Scientist: The surface our nanobody covers is a patch of strands, loops and helices on the ParE-like toxin of a Paenibacillus type II ParDE toxin-antitoxin system.

The target is: MTNNRYTVLWSSHARVSLAHMQTFKVDPMNVFRRSKSILSSEPDNKAYGISDFPGFSFNGYAWTLVGNVVIVYKVDAAMHNVYVDACYFANSGNAHHIFWGIDPDEE

The starting binder is: EVQLVESGGGLVQPGGSLRLSCAASGFTSRSYTDSWVRQAPGKGLEWIGRINARGNTNYNPSLESLVTISRDNSKNTLYLQMNSLRAEDTATYYCARLVAEFIPGGVRLYYYWGQGTTVTVSS

Colleague: Binder CDR3 lies across target Trp63, Val70 and Tyr88, CDR1 and CDR2 follow target Asn45 to Asp52, and the framework meets the helix bearing target Ile98 and Phe99. Numbering is sequential along each chain, not an antibody scheme. All structures and binding effects here are predicted, and none is measured.

Scientist: Is the binder substitution Arg30Thr beneficial, detrimental or neutral?

Colleague: About neutral, as predicted, so the start remains the working design. This CDR1 position loses its backbone hydrogen bond to target Asp52, which seems dispensable here.

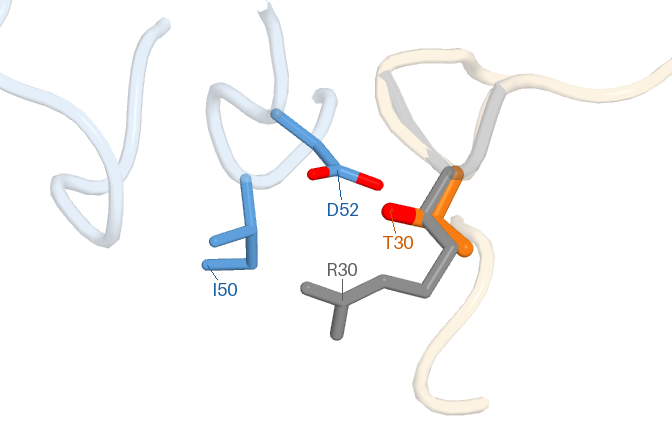
Arg30Thr near target Ile50 and Asp52, with the old side chain gray, the new one orange and target residues blue. Each close-up shows one of several predicted models, with close polar atoms joined by dashes; a bond that most other predictions lack is treated as absent in the text.

Scientist: Does Tyr111Glu in CDR3 impair binding?

Colleague: No, predicted binding improves, and it joins the working design. Tyrosine hydrogen-bonds to target Ser92's backbone and rests against Ala95 and Phe99, whereas glutamate only grazes the target. Binder Thr33 gains a hydrogen bond to target Tyr48's backbone, but the contacts don't clearly explain the improvement.

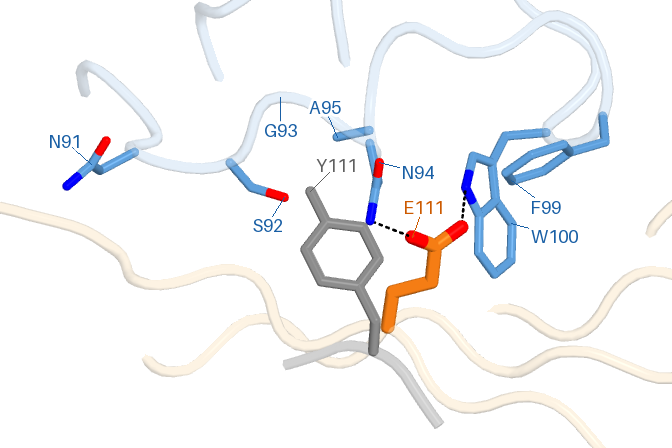
Tyr111Glu beside target Ser92, Ala95 and Phe99.

Scientist: Summarise the consequence of Thr33Pro in CDR1 with Glu101Ile in CDR3.

Colleague: Reduced predicted binding. Proline still touches target Tyr48 but loses threonine's hydrogen bond to its backbone, and isoleucine gives up glutamate's contact with target Phe53. Either could be responsible.

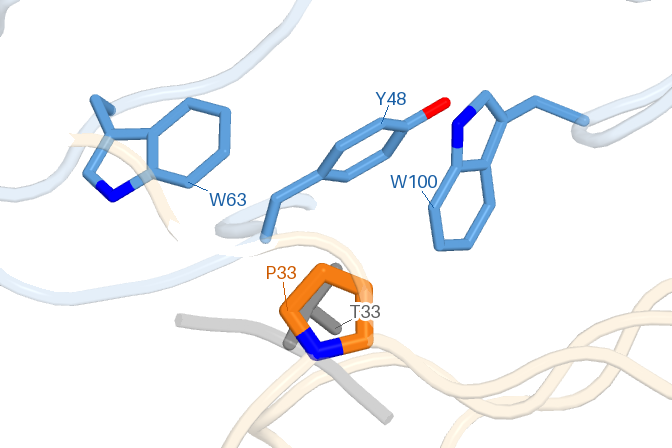
Thr33Pro with target Tyr48, Trp63 and Trp100.

Scientist: What's the outcome of Ser31Phe in CDR1?

Colleague: A large predicted reduction. Serine's hydrogen bond to target Trp63 gives way to ring contacts with Trp63 and Ser51, while binder Phe102 loses touch with target Ser51. The ring may crowd this corner.

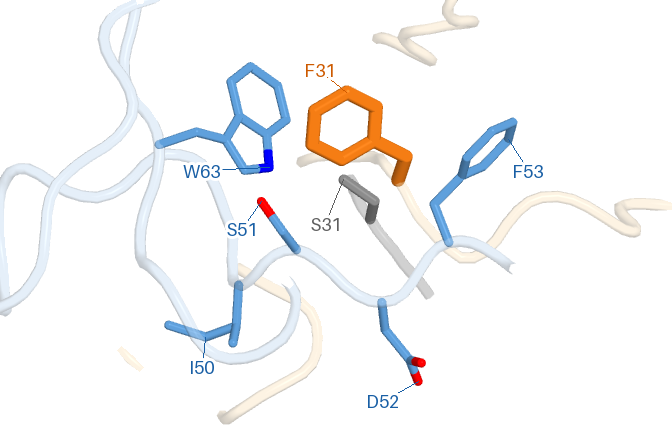
Ser31Phe beside target Ser51 and Trp63.

Scientist: Which label fits Ser31Trp?

Colleague: Detrimental, in the prediction. Tryptophan leans on target Trp63 in place of the hydrogen bond, and binder Ala100 and Phe102 both lose contact with that residue. This again suggests competition for space, although the larger ring costs less than phenylalanine.

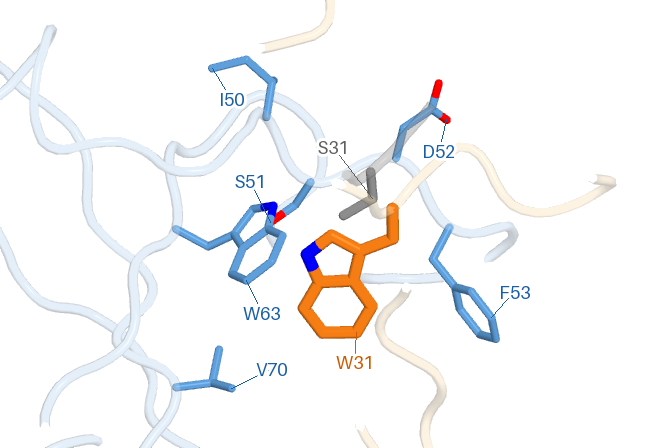
Ser31Trp near target Ser51, Phe53 and Trp63.

Scientist: Do Ser29Thr in CDR1 and Phe102Ser in CDR3 impair binding?

Colleague: Yes, predicted binding is greatly impaired. Binder Phe102 fills a largely hydrophobic pocket of target Ser51, Phe53, Phe56, Trp63, Val70 and Tyr88, of which serine reaches only Phe53. Binder position 29 goes from no steady contact to brushing target Asp52, so the emptied pocket is the likelier cause, though this pair cannot prove it.

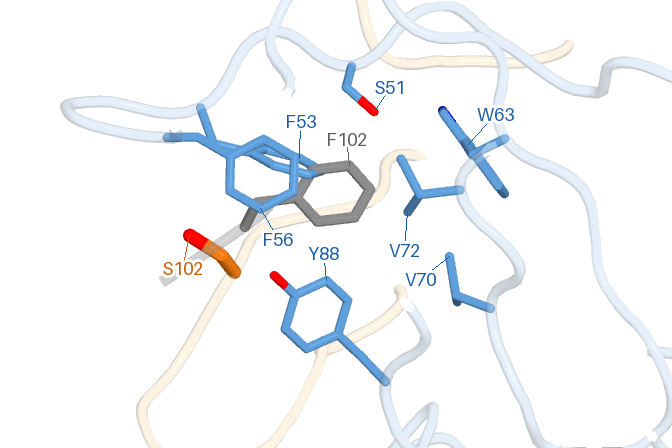
Phe102Ser among target Phe53, Phe56, Trp63 and Tyr88.

Scientist: Sum up Phe102His on its own.

Colleague: Greatly reduced predicted binding, with no reliable placement of the binder. Histidine keeps a ring but is smaller and more polar, which probably suits this greasy pocket poorly.

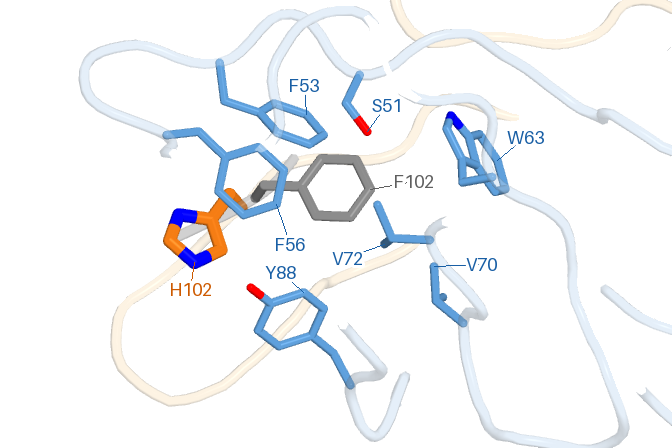
Phe102His with target Phe56, Trp63, Val70 and Tyr88.

Scientist: What comes of Asn52Met in CDR2 with Phe102Lys?

Colleague: A predicted reduction. Methionine lies against target Lys46, Ala47 and Tyr48, where asparagine makes only glancing contact. Lysine keeps just target Phe53 and Phe56 from the pocket, perhaps through its hydrocarbon stem. The two effects cannot be separated.

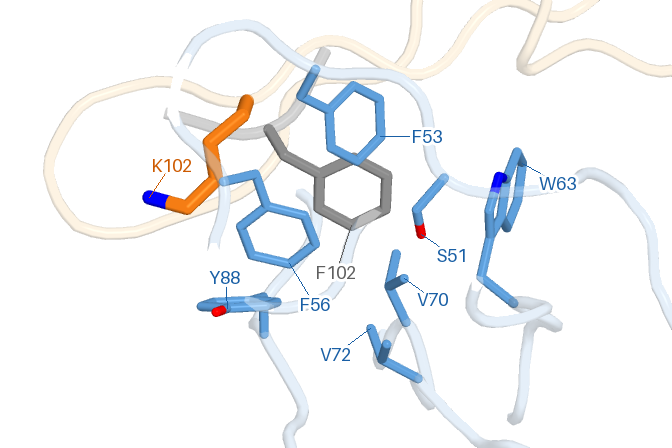
Phe102Lys among target Phe53, Phe56 and Trp63.

Scientist: Choose a label for Ser31Tyr with Val107Phe in CDR3.

Colleague: Detrimental, as modelled. Tyrosine trades serine's hydrogen bond to target Trp63 for one to the backbone of target Asp52. Phenylalanine keeps valine's contacts with target Val70 and Tyr88 and adds Phe53 and Phe56. However, binder Thr33 loses its hydrogen bond to target Tyr48, so the added bulk may disturb the fit elsewhere.

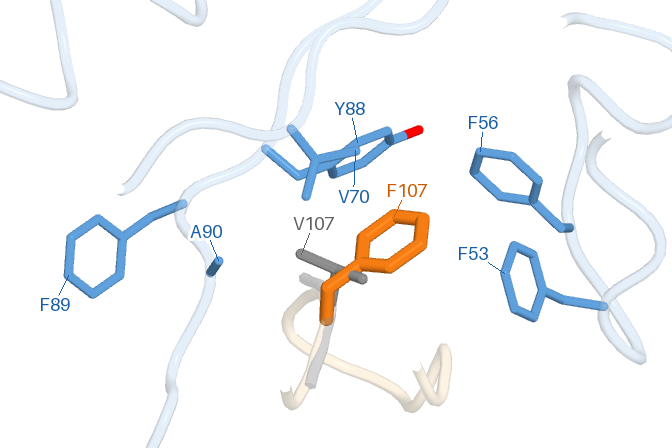
Val107Phe beside target Phe53, Phe56, Val70 and Tyr88.

Scientist: Does Thr33Ile impair binding?

Colleague: No, it improves predicted binding and enters the working design. Threonine's hydrogen bond to target Tyr48 and contact with Trp100 go, and isoleucine nestles against target Tyr48 and Phe99. Binder Ser35 also regains a hydrogen bond to target Ile98's backbone. A branched hydrocarbon plausibly suits those two aromatic neighbours.

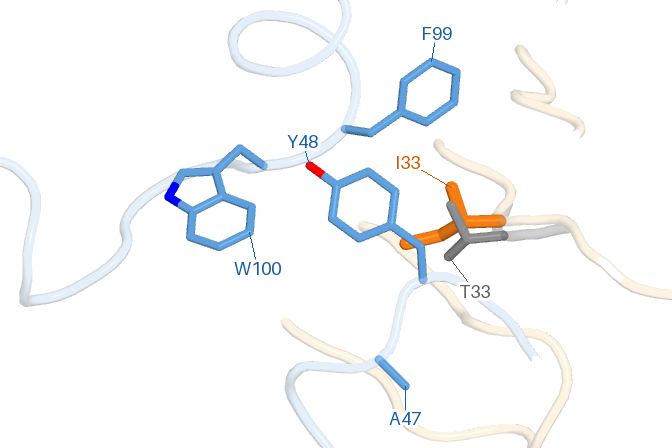
Thr33Ile with target Tyr48, Phe99 and Trp100.

Scientist: Summarise the effect of Leu109Arg in CDR3.

Colleague: Sharply reduced predicted binding, without a dependable bound structure. Leucine sits against target Trp63, Leu65, Val70, Ala90 and Ser92, a mostly nonpolar surface that probably cannot accommodate a long, charged side chain.

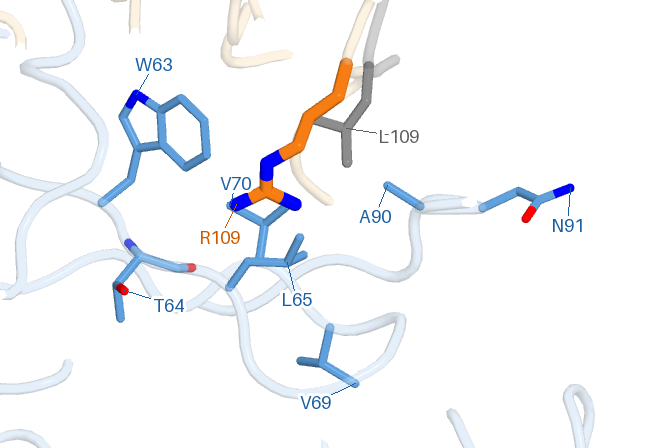
Leu109Arg laid onto the earlier design's pose, near target Trp63, Leu65 and Val70.

Scientist: What's the outcome of Asn52Val with Leu98Gln in CDR3?

Colleague: A large predicted reduction, and the new contacts are too uncertain to read. In the working design, Asn52 hydrogen-bonds to the backbone of target Asp44 and Ala47, while binder Leu98 touches target Tyr48, Ala95 and Phe99. Valine's side chain cannot hydrogen-bond, and glutamine brings polarity to a hydrophobic spot, so both may contribute.

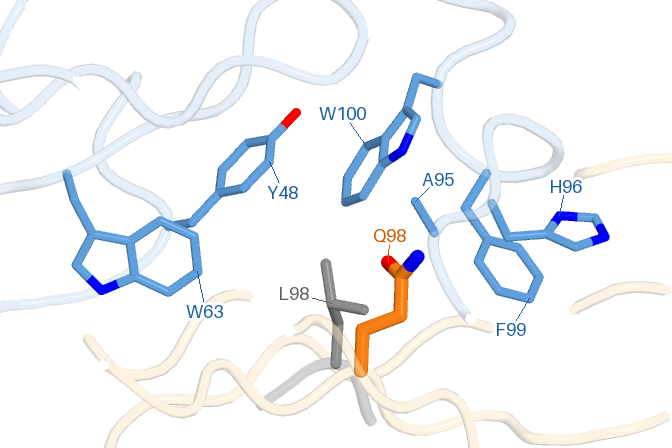
Leu98Gln with target Tyr48, Ala95 and Phe99.

Scientist: How would you label Leu98Trp with Phe102Thr?

Colleague: Strongly detrimental in the prediction, again with no trustworthy placement. Tryptophan may overfill leucine's space beside target Tyr48 and Phe99, while threonine probably underfills phenylalanine's pocket.

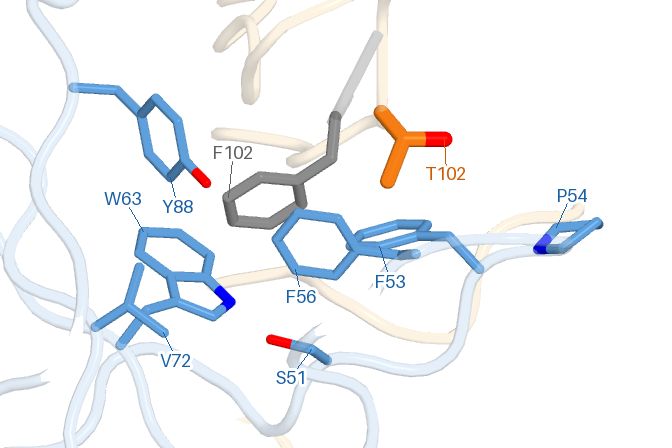
Phe102Thr with target Phe53, Phe56, Trp63 and Tyr88.

Scientist: Does Gly106Pro in CDR3 weaken binding?

Colleague: No, predicted binding stays about the same, and the working design keeps glycine. Glycine skims target Tyr88, whereas proline rests on target Phe89. Binder Val107 gains a backbone hydrogen bond and binder Arg50 loses a bond to the target's backbone, so the changes may cancel.

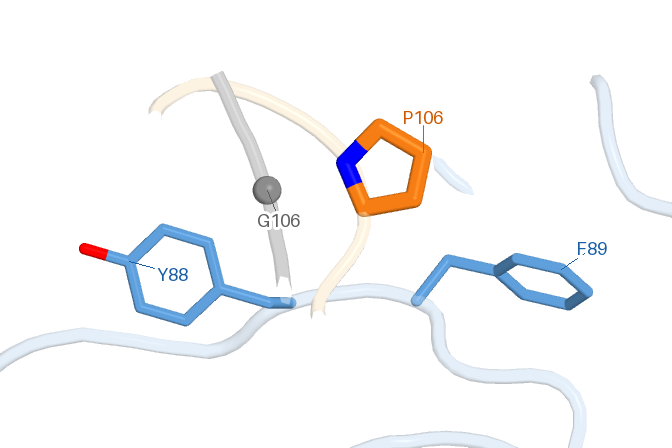
Gly106Pro beside target Tyr88 and Phe89.

Scientist: Sum up Asn56Ser in CDR2.

Colleague: Essentially unaltered predicted binding, so it isn't carried forward. Asparagine lies against target Asn45 and serine hydrogen-bonds to it, apparently an even exchange.

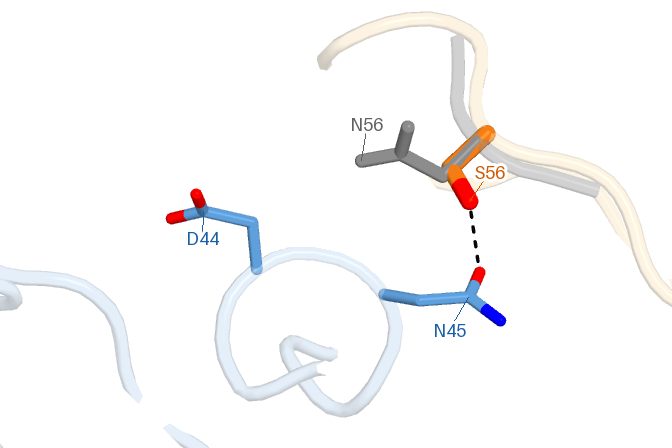
Asn56Ser beside target Asp44 and Asn45.

Scientist: What's the outcome of Ala53Pro with Asn56Phe, both in CDR2?

Colleague: A predicted improvement, and both join the working design. Where alanine makes only light contact, proline fits along target Ala47 through Ile50. Phenylalanine covers target Asp44 as well as Asn45. Broader packing and a stiffer loop may help, but neither substitution can take sole credit. Binder Ser31 loses its hydrogen bond to target Trp63, so that bond appears not to be essential.

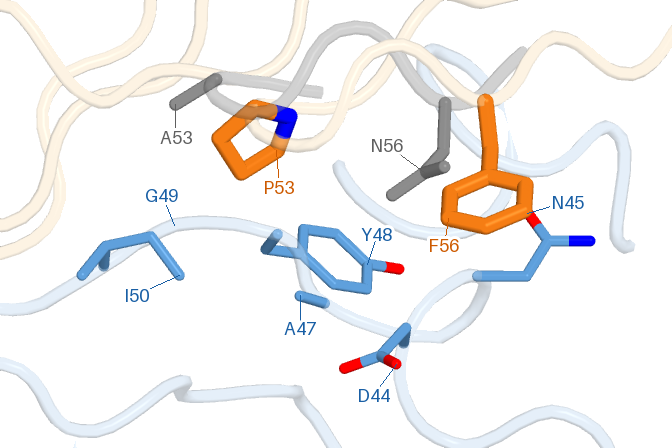
Ala53Pro and Asn56Phe with target Asp44, Asn45 and Ala47 through Ile50.

Scientist: Choose a label for Ser31Arg with Leu109Thr.

Colleague: Strongly detrimental, as computed, and the binder shifts on the target. Serine's contacts with target Ile50 disappear, and arginine instead meets target Trp100 and Ile102 and forms a salt bridge with Glu107. Of leucine's broad contact, threonine keeps only a faint touch on target Leu65. The salt bridge apparently cannot make up for the losses.

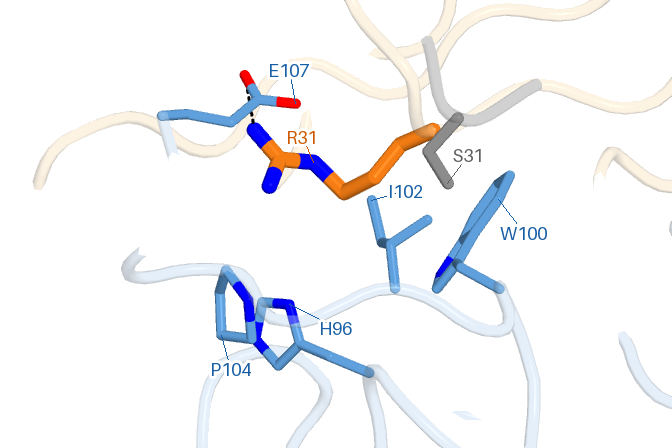
Ser31Arg, with the old binder laid onto the new pose, near target Trp100, Ile102 and Glu107.

Scientist: Which design is best overall?

Colleague: The one carrying Thr33Ile, Ala53Pro, Asn56Phe and Tyr111Glu. It is predicted to bind far better than the start, with a confidently modelled interface.

Its sequence is: EVQLVESGGGLVQPGGSLRLSCAASGFTSRSYIDSWVRQAPGKGLEWIGRINPRGFTNYNPSLESLVTISRDNSKNTLYLQMNSLRAEDTATYYCARLVAEFIPGGVRLYEYWGQGTTVTVSS

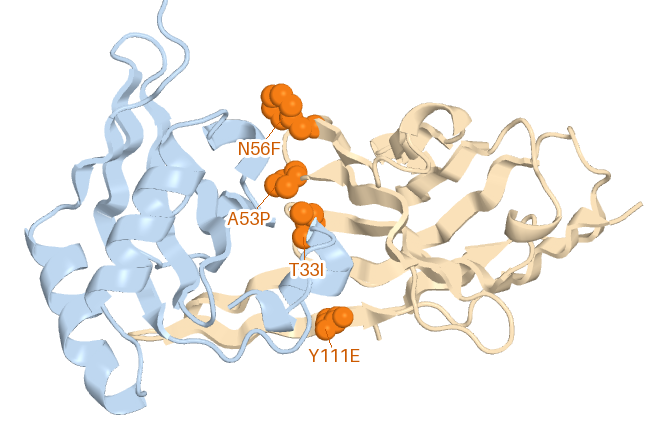
The final complex, with the target pale blue, the binder pale orange and side chains that differ from the start as orange spheres.

Scientist: What does this target want from a binder?

Colleague: The predictions favor hydrophobic anchors in CDR3: phenylalanine at 102 in the aromatic pocket and leucine at 109 against target Trp63, Leu65 and Val70. Binder Leu98 probably belongs with them, though it changes only in pairs. In CDR1 they favor a small serine at 31 and isoleucine at 33, against target Tyr48 and Phe99. In CDR2 they favor Pro53 and Phe56 together, with Asn52 retained to hydrogen-bond to the target's backbone. Glutamate is preferred to tyrosine at binder position 111, for unclear reasons, while positions 30 and 106 tolerate the substitutions tried.

They disfavor bulk at binder position 31 and small, polar or charged side chains at 102 and 109, even when new contacts appear elsewhere.